# Recognition of an Exc2 family lipoprotein by a helical minibinder

The starting design was a 65-residue minibinder that lay against a largely helical surface of an Exc2 family lipoprotein from Enterobacteriaceae. All structures and binding effects described here were predicted by computation, not measured in experiments.

Target sequence: MKKTKVMTGIFLSLILAGCVTQTSPERHSMYFARHDPTMTGGNYVSSPTYTAKLNLPVYQKIYKQGQDAKSRGVSKEQAMRFADDIYQSAVKSTVWNQSFMNLKDHKTPMDPDERAAALWGQTLKDTYLDGYNGIQ

Starting binder: QEEGESDEERVDRVYDEMAEFVDENPGLSSDELLEEALKRFGSKGVSARQITVFFLLLLDERQNQ

Here is the predicted structure of the unmutated complex.
């Protein structure tokens, strides 16, 4: 049957994607969850796997936005600028730490919230660009 | 809160509610919209980081339409 041949082709493609083990949203969501410097001890229910699952829909939406930008003919340069805007917006969410800490304070190590915001922004930027570039 | 709602369903619902909020308030600046979105949606089981990213995505969609 013609439908059987089509199903076989689609199924084989999914198997090959499965050999990569995870999609781009899954990889970046897990990477953030495993390396988030604000994850301090103590919650053995709060594994990186569970945190990654909670964030996965965000990474999926941003991946789709990258795919849609490609489909609409957004240029590579424009896509890279928006990806940088994603990163900068995430980093800005912790800029109030400087105001809270007072600029008169001595230079301090970057606190975990600043590092977490940078990691969050970077993983989202990479996911957007993966969607734009057609990377699974 | 919706009974029986998965985490994924809750995030999708909040995203859709944010989209409606943005569309219903065309007179607010981007800063005013984000401040209000954080207040309205911050207690709905999504993080401020998630709200901020959703807001950026929603604005980008509307600017490029």
């Amino acid at each position: 049957m013609k439908k059987t041949k089509v199903m076989t082709g689609i199924f084989l493609s999914l198997i090959l994607a499965g050999c990569v083990t995870q999609t781009s949203p899954e990889r970046h969501s897990m990477y953030f969850a495993r390396h988030d410097p604000t994850m301090t001890g103590g919650n053995y229910v709060s594994s990186p796997t569970y945190t990654a699952k909670l964030n996965l829909p965000v990474y999926q939406k941003i991946y789709k936005q990258g795919q849609d930008a490609k489909s609409r003919g957004v240029s590579k340069e424009q896509a890279m600028r928006f990806a940088d805007d994603i990163y900068q917006s995430a980093v800005k969410s912790t800029v109030w730490n400087q105001s809270f800490m007072n600029l008169k304070d001595h230079k301090t190590p970057m606190d975990p919230d600043e590092r977490a915001a940078a990691l969050w922004g970077q993983t989202l930027k990479d996911t957007y660009l993966d969607g734009y570039n057609g990377i699974q | 809160q919706e009974e029986g709602e998965s985490d994924e369903e809750r995030v999708d619902r909040v995203y859709d509610e944010m989209a409606e909020f943005v569309d219903e308030n065309p007179g607010l600046s981007s800063d005013e919209l984000l401040e209000e979105a954080l207040k309205r949606f911050g207690s709905k089981g999504v993080s401020a980081r998630q709200i901020t990213v959703f807001f950026l995505l929603l604005l980008d969609e509307r600017q490029n339409q």

The binder's third helix supplied most of the interface. Its Val53, Phe54, Leu56 and Leu57 covered a hydrophobic patch that included target Val58, Ile62, Phe82, Ile86, Trp120 and Leu124. On either side, its Gln50 and Asp60 hydrogen-bonded to target Asn55 and Gln65, respectively. From the binder's first helix, Asp12 and Tyr15 met target Lys61.

Each candidate carried two mutations to the reference, the best binder so far. Below, residues belong to the binder unless labelled as the target's.

## 1. Positions 15 and 64

Tyr15 to Phe with Asn64 to Tyr came out behind in the prediction. Phe15 still rested on target Lys61, but position 64 lost its marginal touch on target Arg72, and Leu57 slipped off target Phe82.

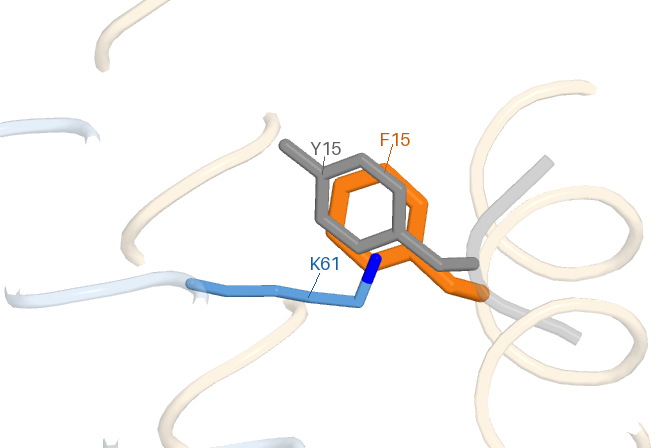
Tyr15 to Phe beside target Lys61, with the old side chain gray, the new one orange and the target's residues blue. The close-ups each come from a single predicted structure, whose polar contacts are dashed; the description keeps to bonds found in a majority of the models.

## 2. Positions 54 and 57

Phe54 to Pro and Leu57 to Arg left the candidate far behind, with no reliable placement on the target. Both original residues had covered the hydrophobic patch. Proline may have disrupted the helix, and arginine would have brought charge into nonpolar surroundings.

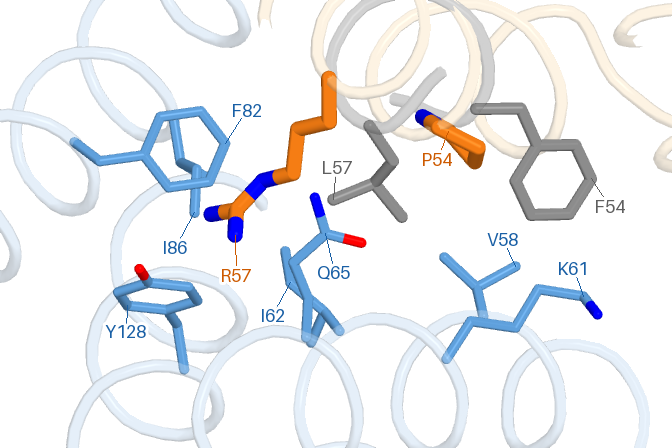
Phe54 to Pro and Leu57 to Arg, overlaid on the reference pose near target Val58, Lys61, Ile62 and Phe82.

## 3. Positions 11 and 53

Val11 to Thr with Val53 to Ile came out ahead in the prediction and became the reference. The partners were unchanged: target Pro57 for position 11, and target Val58, Trp120 and Leu124 for position 53. Isoleucine's extra carbon may have filled that hydrophobic pocket better, although neither mutation was tested alone.

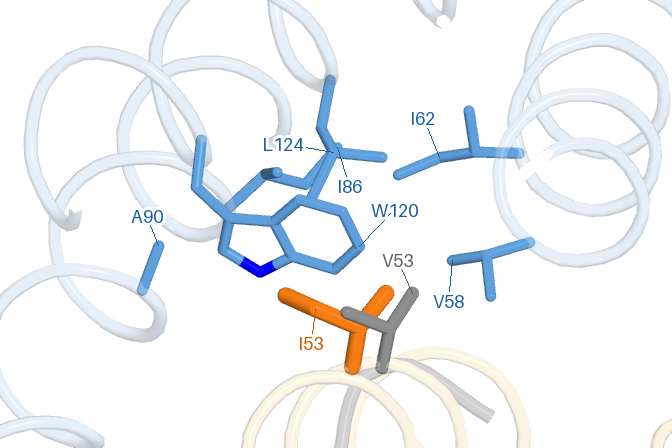
Val53 to Ile among target Val58, Trp120 and Leu124.

## 4. Positions 7 and 53

With Asp7 to Asn and Ile53 to His, the candidate fell far behind. Its binding geometry was uncertain, but a polar imidazole plausibly suited the pocket around target Trp120 less well than isoleucine had.

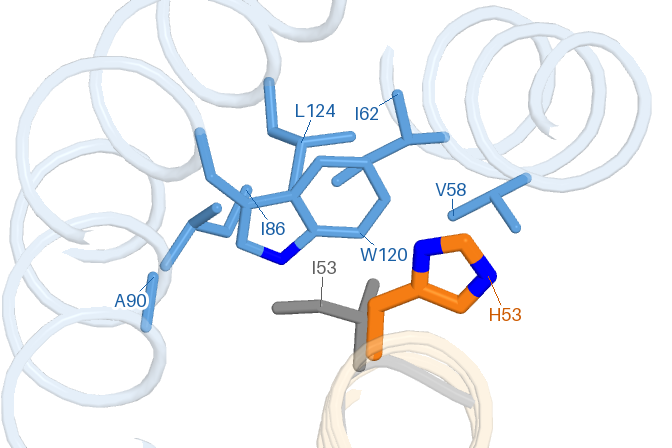
Ile53 to His, overlaid on the reference pose among target Val58, Trp120 and Leu124.

## 5. Positions 35 and 56

The prediction put Glu35 to Trp with Leu56 to Arg behind the reference. Trp35 newly reached target Trp96 and Met101, while Arg56 formed a salt bridge with target Asp85. These gains apparently did not repay the loss of leucine's packing against target Phe82 and Ile86.

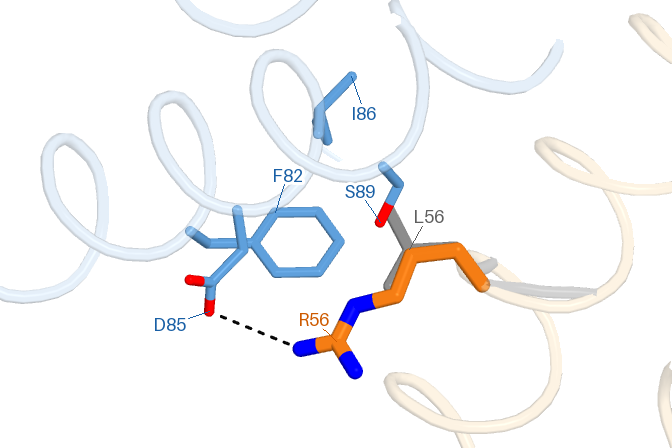
Leu56 to Arg near target Phe82, Asp85 and Ile86.

## 6. Positions 53 and 54

Ile53 to Val with Phe54 to Ala came out far behind, and no dependable complex emerged. Both side chains over target Val58 had shrunk. Because the starting design accommodated valine, suspicion fell more heavily on alanine.

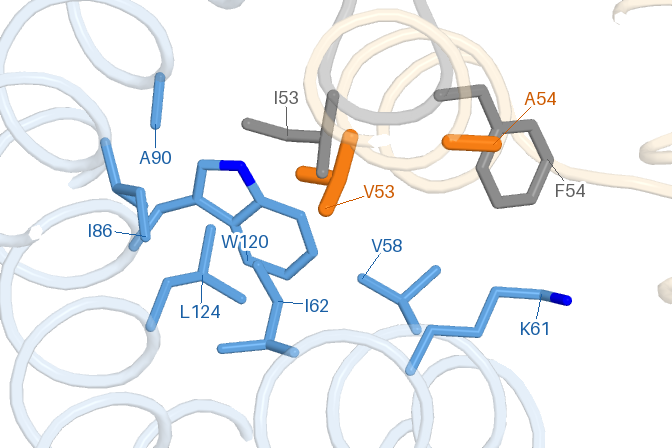
Ile53 to Val and Phe54 to Ala near target Val58, Lys61 and Trp120.

## 7. Positions 35 and 60

Glu35 to Arg and Asp60 to Arg together finished behind in the prediction. Arg35 gained contact with target Phe100. Arg60 stayed against target Phe82 but exchanged the hydrogen bond to target Gln65 for a salt bridge with target Asp85, possibly a poor trade.

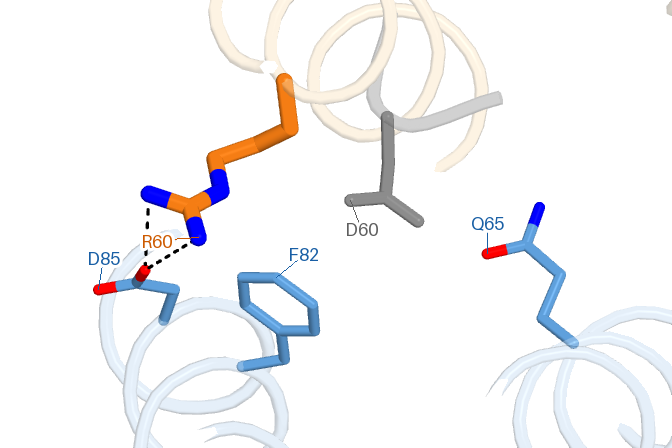
Asp60 to Arg beside target Gln65, Phe82 and Asp85.

## 8. Positions 38 and 64

The candidate bearing Leu38 to Met and Asn64 to Asp came out behind. Met38 reached target Trp96 and Ile53 added target Ile62, while only a glancing contact with target Arg72 disappeared. The contacts did not explain the decline.

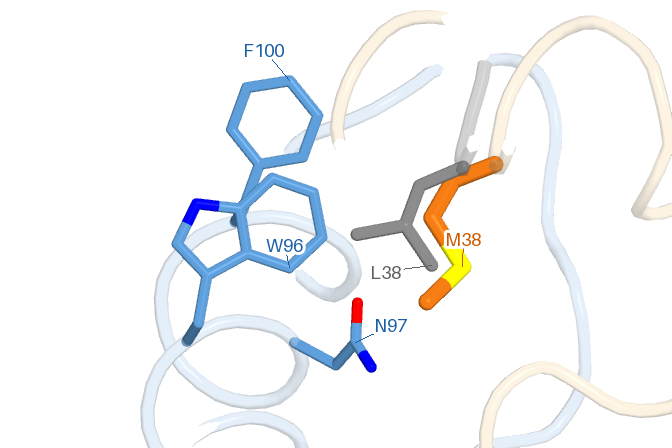
Leu38 to Met near target Trp96, Asn97 and Phe100.

## 9. Positions 8 and 60

Glu8 to Ala with Asp60 to Arg trailed the reference in the prediction. Position 8 lost contact with target Pro57, and Arg60 again gave up the hydrogen bond to target Gln65, now without a salt bridge in return. The repetition suggested that arginine suited this position poorly.

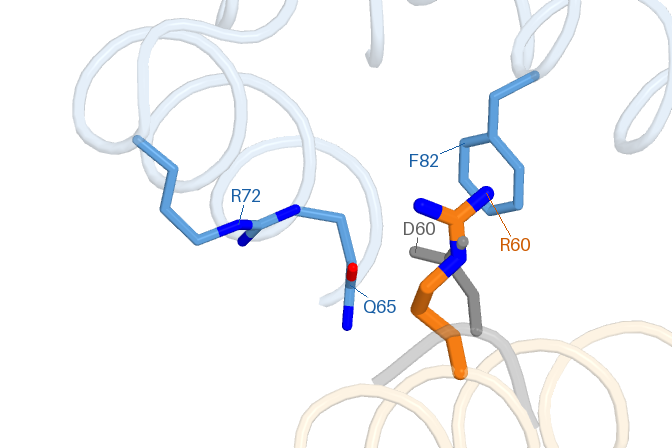
Asp60 to Arg near target Gln65, Arg72 and Phe82.

## 10. Positions 50 and 57

Gln50 to Asn and Leu57 to Met put the candidate behind. Methionine kept leucine's partners, but the shorter Asn50 lost hydrogen bonds to target Asn55 and the backbone of target Leu54. Some packing elsewhere also lapsed, including Ile53 against target Val58. Glutamine's reach probably mattered.

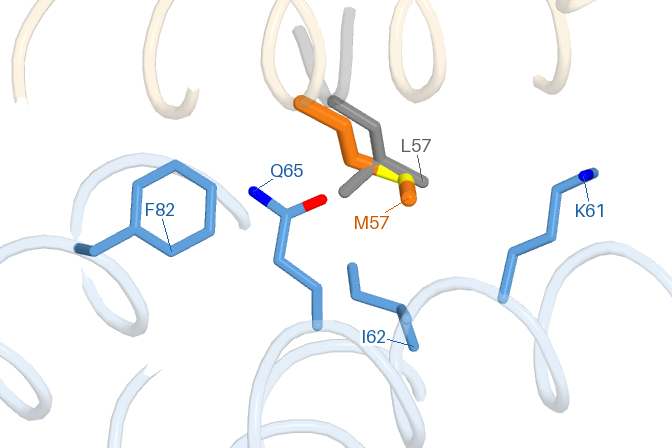
Leu57 to Met among target Lys61, Ile62 and Gln65.

## 11. Positions 15 and 61

Tyr15 to Ile with Glu61 to Leu came out far behind in the prediction and could not be placed reliably. Tyr15 had lain against target Lys61, whereas Glu61 had only grazed target Gln65. A branched side chain may have been a poor substitute for a flat ring along the lysine.

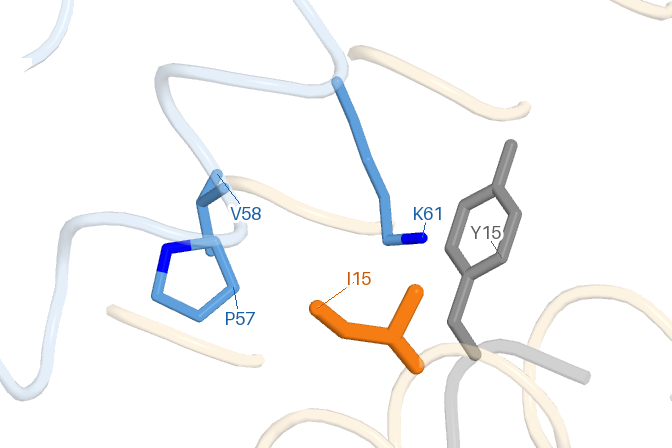
Tyr15 to Ile near target Pro57, Val58 and Lys61.

## 12. Positions 7 and 52

Asp7 to Trp with Thr52 to Tyr came out about level and was not retained. Trp7 stayed on target Leu54 but lost the hydrogen bond to target Tyr50. Where threonine had brushed target Ser89, Tyr52 met target Ser93 and Trp96. The added bulk brought no net predicted benefit.

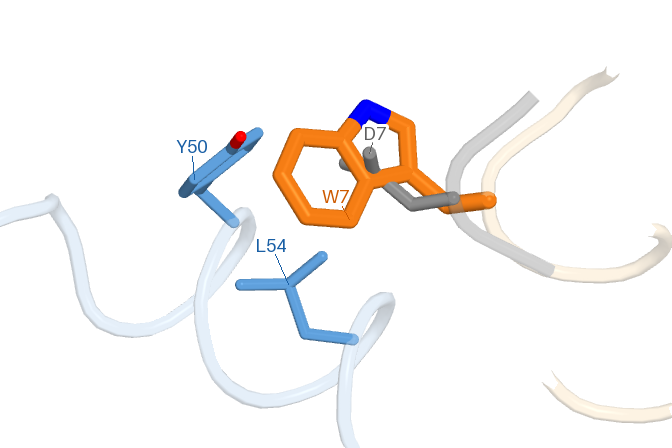
Asp7 to Trp beside target Tyr50 and Leu54.

## 13. Positions 7 and 39

Asp7 to Pro and Lys39 to Arg left the prediction essentially unchanged, and the reference stood. Position 39 remained out of steady contact. Pro7 touched target Leu54 without bonding to target Tyr50, again suggesting that this hydrogen bond was dispensable.

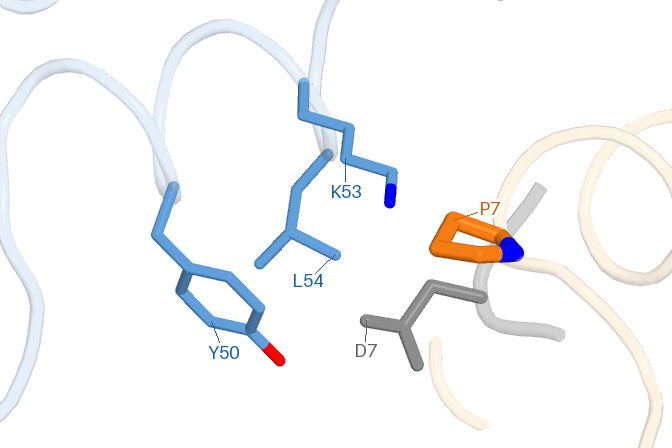
Asp7 to Pro near target Tyr50, Lys53 and Leu54.

## 14. Positions 52 and 60

Combining Thr52 to Gly with Asp60 to Glu sent the candidate far behind. Both positions kept their contacts, which therefore explained little, although Asp7 and Glu8 lost packing against target Leu54 and Pro57. Glycine's flexibility may have destabilized the main binding helix.

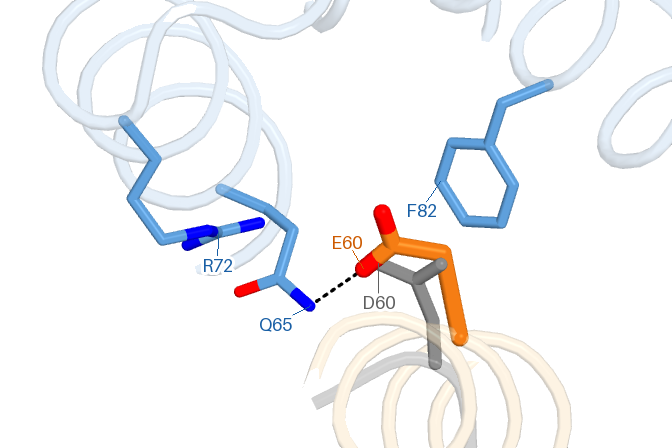
Asp60 to Glu near target Gln65, Arg72 and Phe82.

## 15. Positions 35 and 54

The prediction placed Glu35 to Ser with Phe54 to Gln far behind, without a trustworthy bound arrangement. Glu35 had made no lasting contact, so the likelier cause was a polar amide replacing the ring against target Val58 and Lys61.

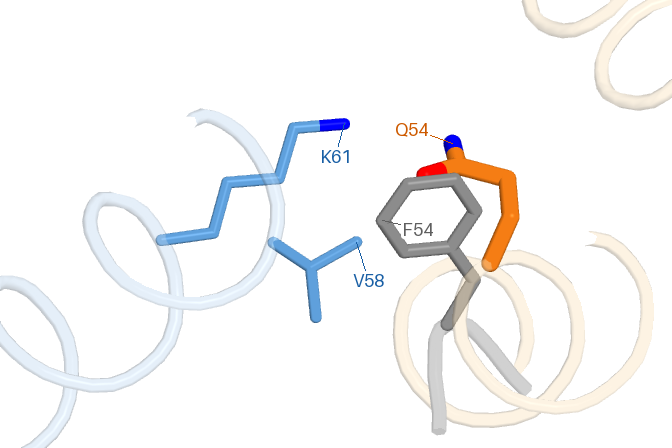
Phe54 to Gln beside target Val58 and Lys61.

## 16. Positions 35 and 54

Glu35 to Arg with Phe54 to Leu came out far ahead in the prediction, and both were carried forward. Binder Leu54 kept target Lys61 but released target Val58, while Arg35 skimmed target Trp96. New salt bridges joined Asp7 to target Lys53 and Asp31 to target Lys92. Thr11 also reached target Lys61, though Glu8 left target Pro57.

A smaller but still substantial hydrophobic side chain may have let the binder settle differently. Arg35 could also have contributed, despite its presence in candidate 7.

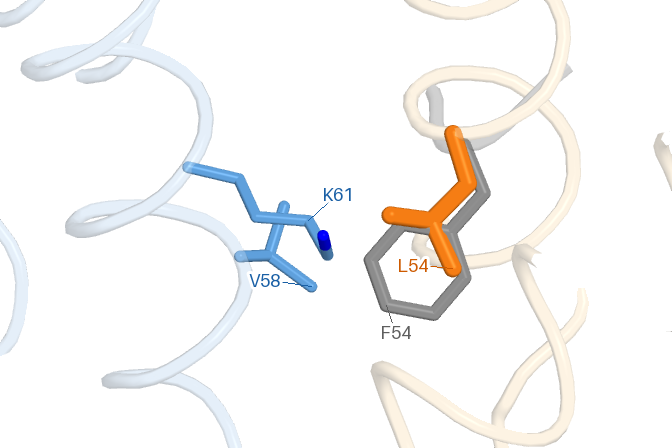
Phe54 to Leu beside target Val58 and Lys61.

## 17. Positions 7 and 62

With Asp7 to Trp and Arg62 to Lys, the candidate moved ahead and became the reference. Position 7 traded its salt bridge for packing across target Tyr50, Lys53 and Leu54, while position 62 had no stable partner before or after. The indole met more of the target than in candidate 12, perhaps explaining the different outcome, although both the reference and the accompanying mutation differed.

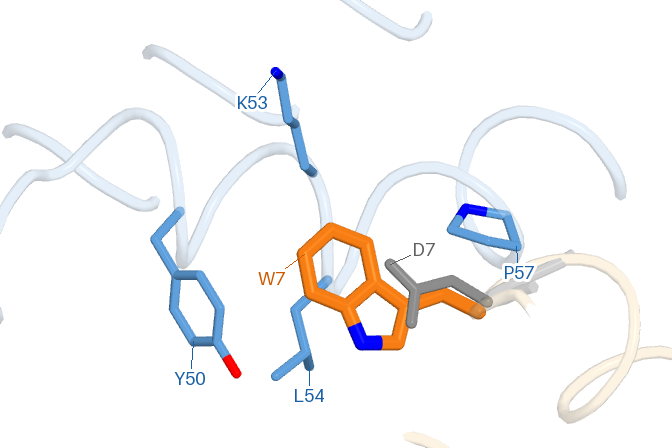
Asp7 to Trp among target Tyr50, Lys53, Leu54 and Pro57.

## 18. Positions 11 and 16

Thr11 to Val with Asp16 to Asn finished roughly even and was not adopted. Val11 kept target Pro57 but lost target Lys61, Arg35 left target Trp96, and position 16 stayed unengaged. Threonine's hydroxyl thus appeared unnecessary.

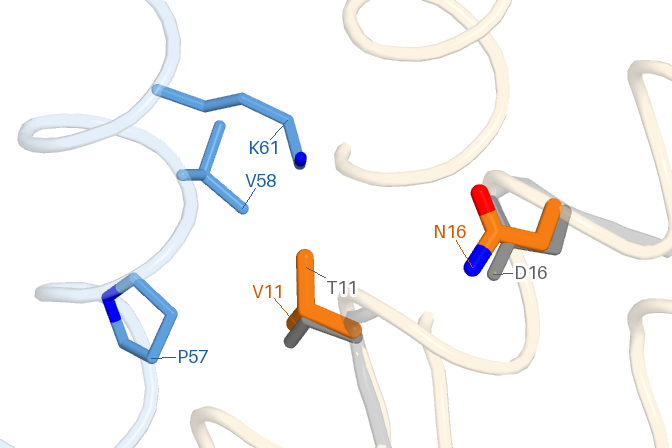
Thr11 to Val and Asp16 to Asn, shown with target Pro57, Val58 and Lys61.

## 19. Positions 35 and 50

Arg35 to Lys with Gln50 to Phe came out far behind in the prediction. Position 35 lost contact with target Trp96. Phe50 lay against target Asn55, Val58 and Trp120 but could form neither of glutamine's hydrogen bonds, a plausible penalty shared with candidate 10.

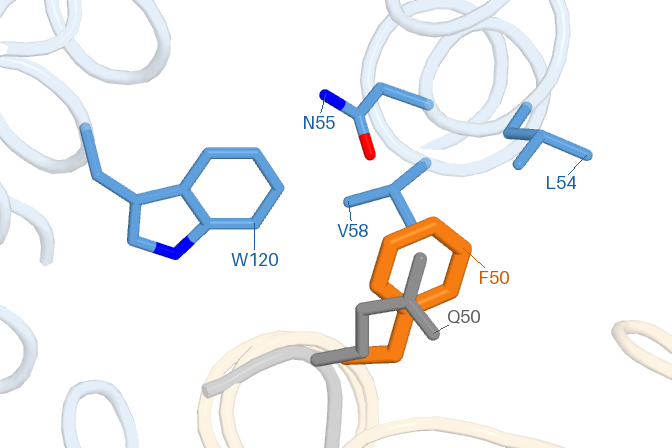
Gln50 to Phe among target Leu54, Asn55, Val58 and Trp120.

## The resulting design

Candidate 17 was the best overall and came out far ahead of the start, with a confidently predicted interface. It carried Asp7 to Trp, Val11 to Thr, Glu35 to Arg, Val53 to Ile, Phe54 to Leu and Arg62 to Lys.

Final binder: QEEGESWEERTDRVYDEMAEFVDENPGLSSDELLREALKRFGSKGVSARQITILFLLLLDEKQNQ

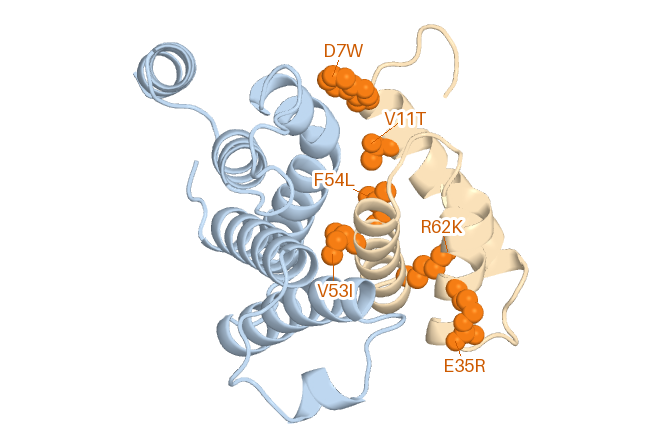
The final complex, with the target pale blue, the binder pale orange and side chains differing from the start as orange spheres.

## What the target asked of a binder

The predictions favored a helix with an aliphatic face: Ile53 in the pocket of target Val58, Ala90, Trp120 and Leu124, and leucines at 54, 56 and 57 spread over target Lys61, Ile62, Phe82 and Ile86. Polar residues bordered this core, with Gln50 bonding to target Asn55 and the neighboring backbone, and Asp60 to target Gln65.

On the first helix, the favored design kept the acidic Asp12 and aromatic Tyr15 at target Lys61 and laid Trp7 across target Tyr50, Lys53 and Leu54, although positions 7 and 11 tolerated alternatives. The second helix added Asp31 against target Lys92 and Arg35 against target Trp96.

Because mutations came in pairs, individual preferences remained inferences. The predictions disfavored designs with polar, charged or very small residues in the core, proline or glycine in the third helix, or the loss of the hydrogen bonds at positions 50 and 60. New peripheral contacts, including salt bridges to target Asp85, did not rescue candidates that had given up the packing of Leu56 or the hydrogen bond of Asp60.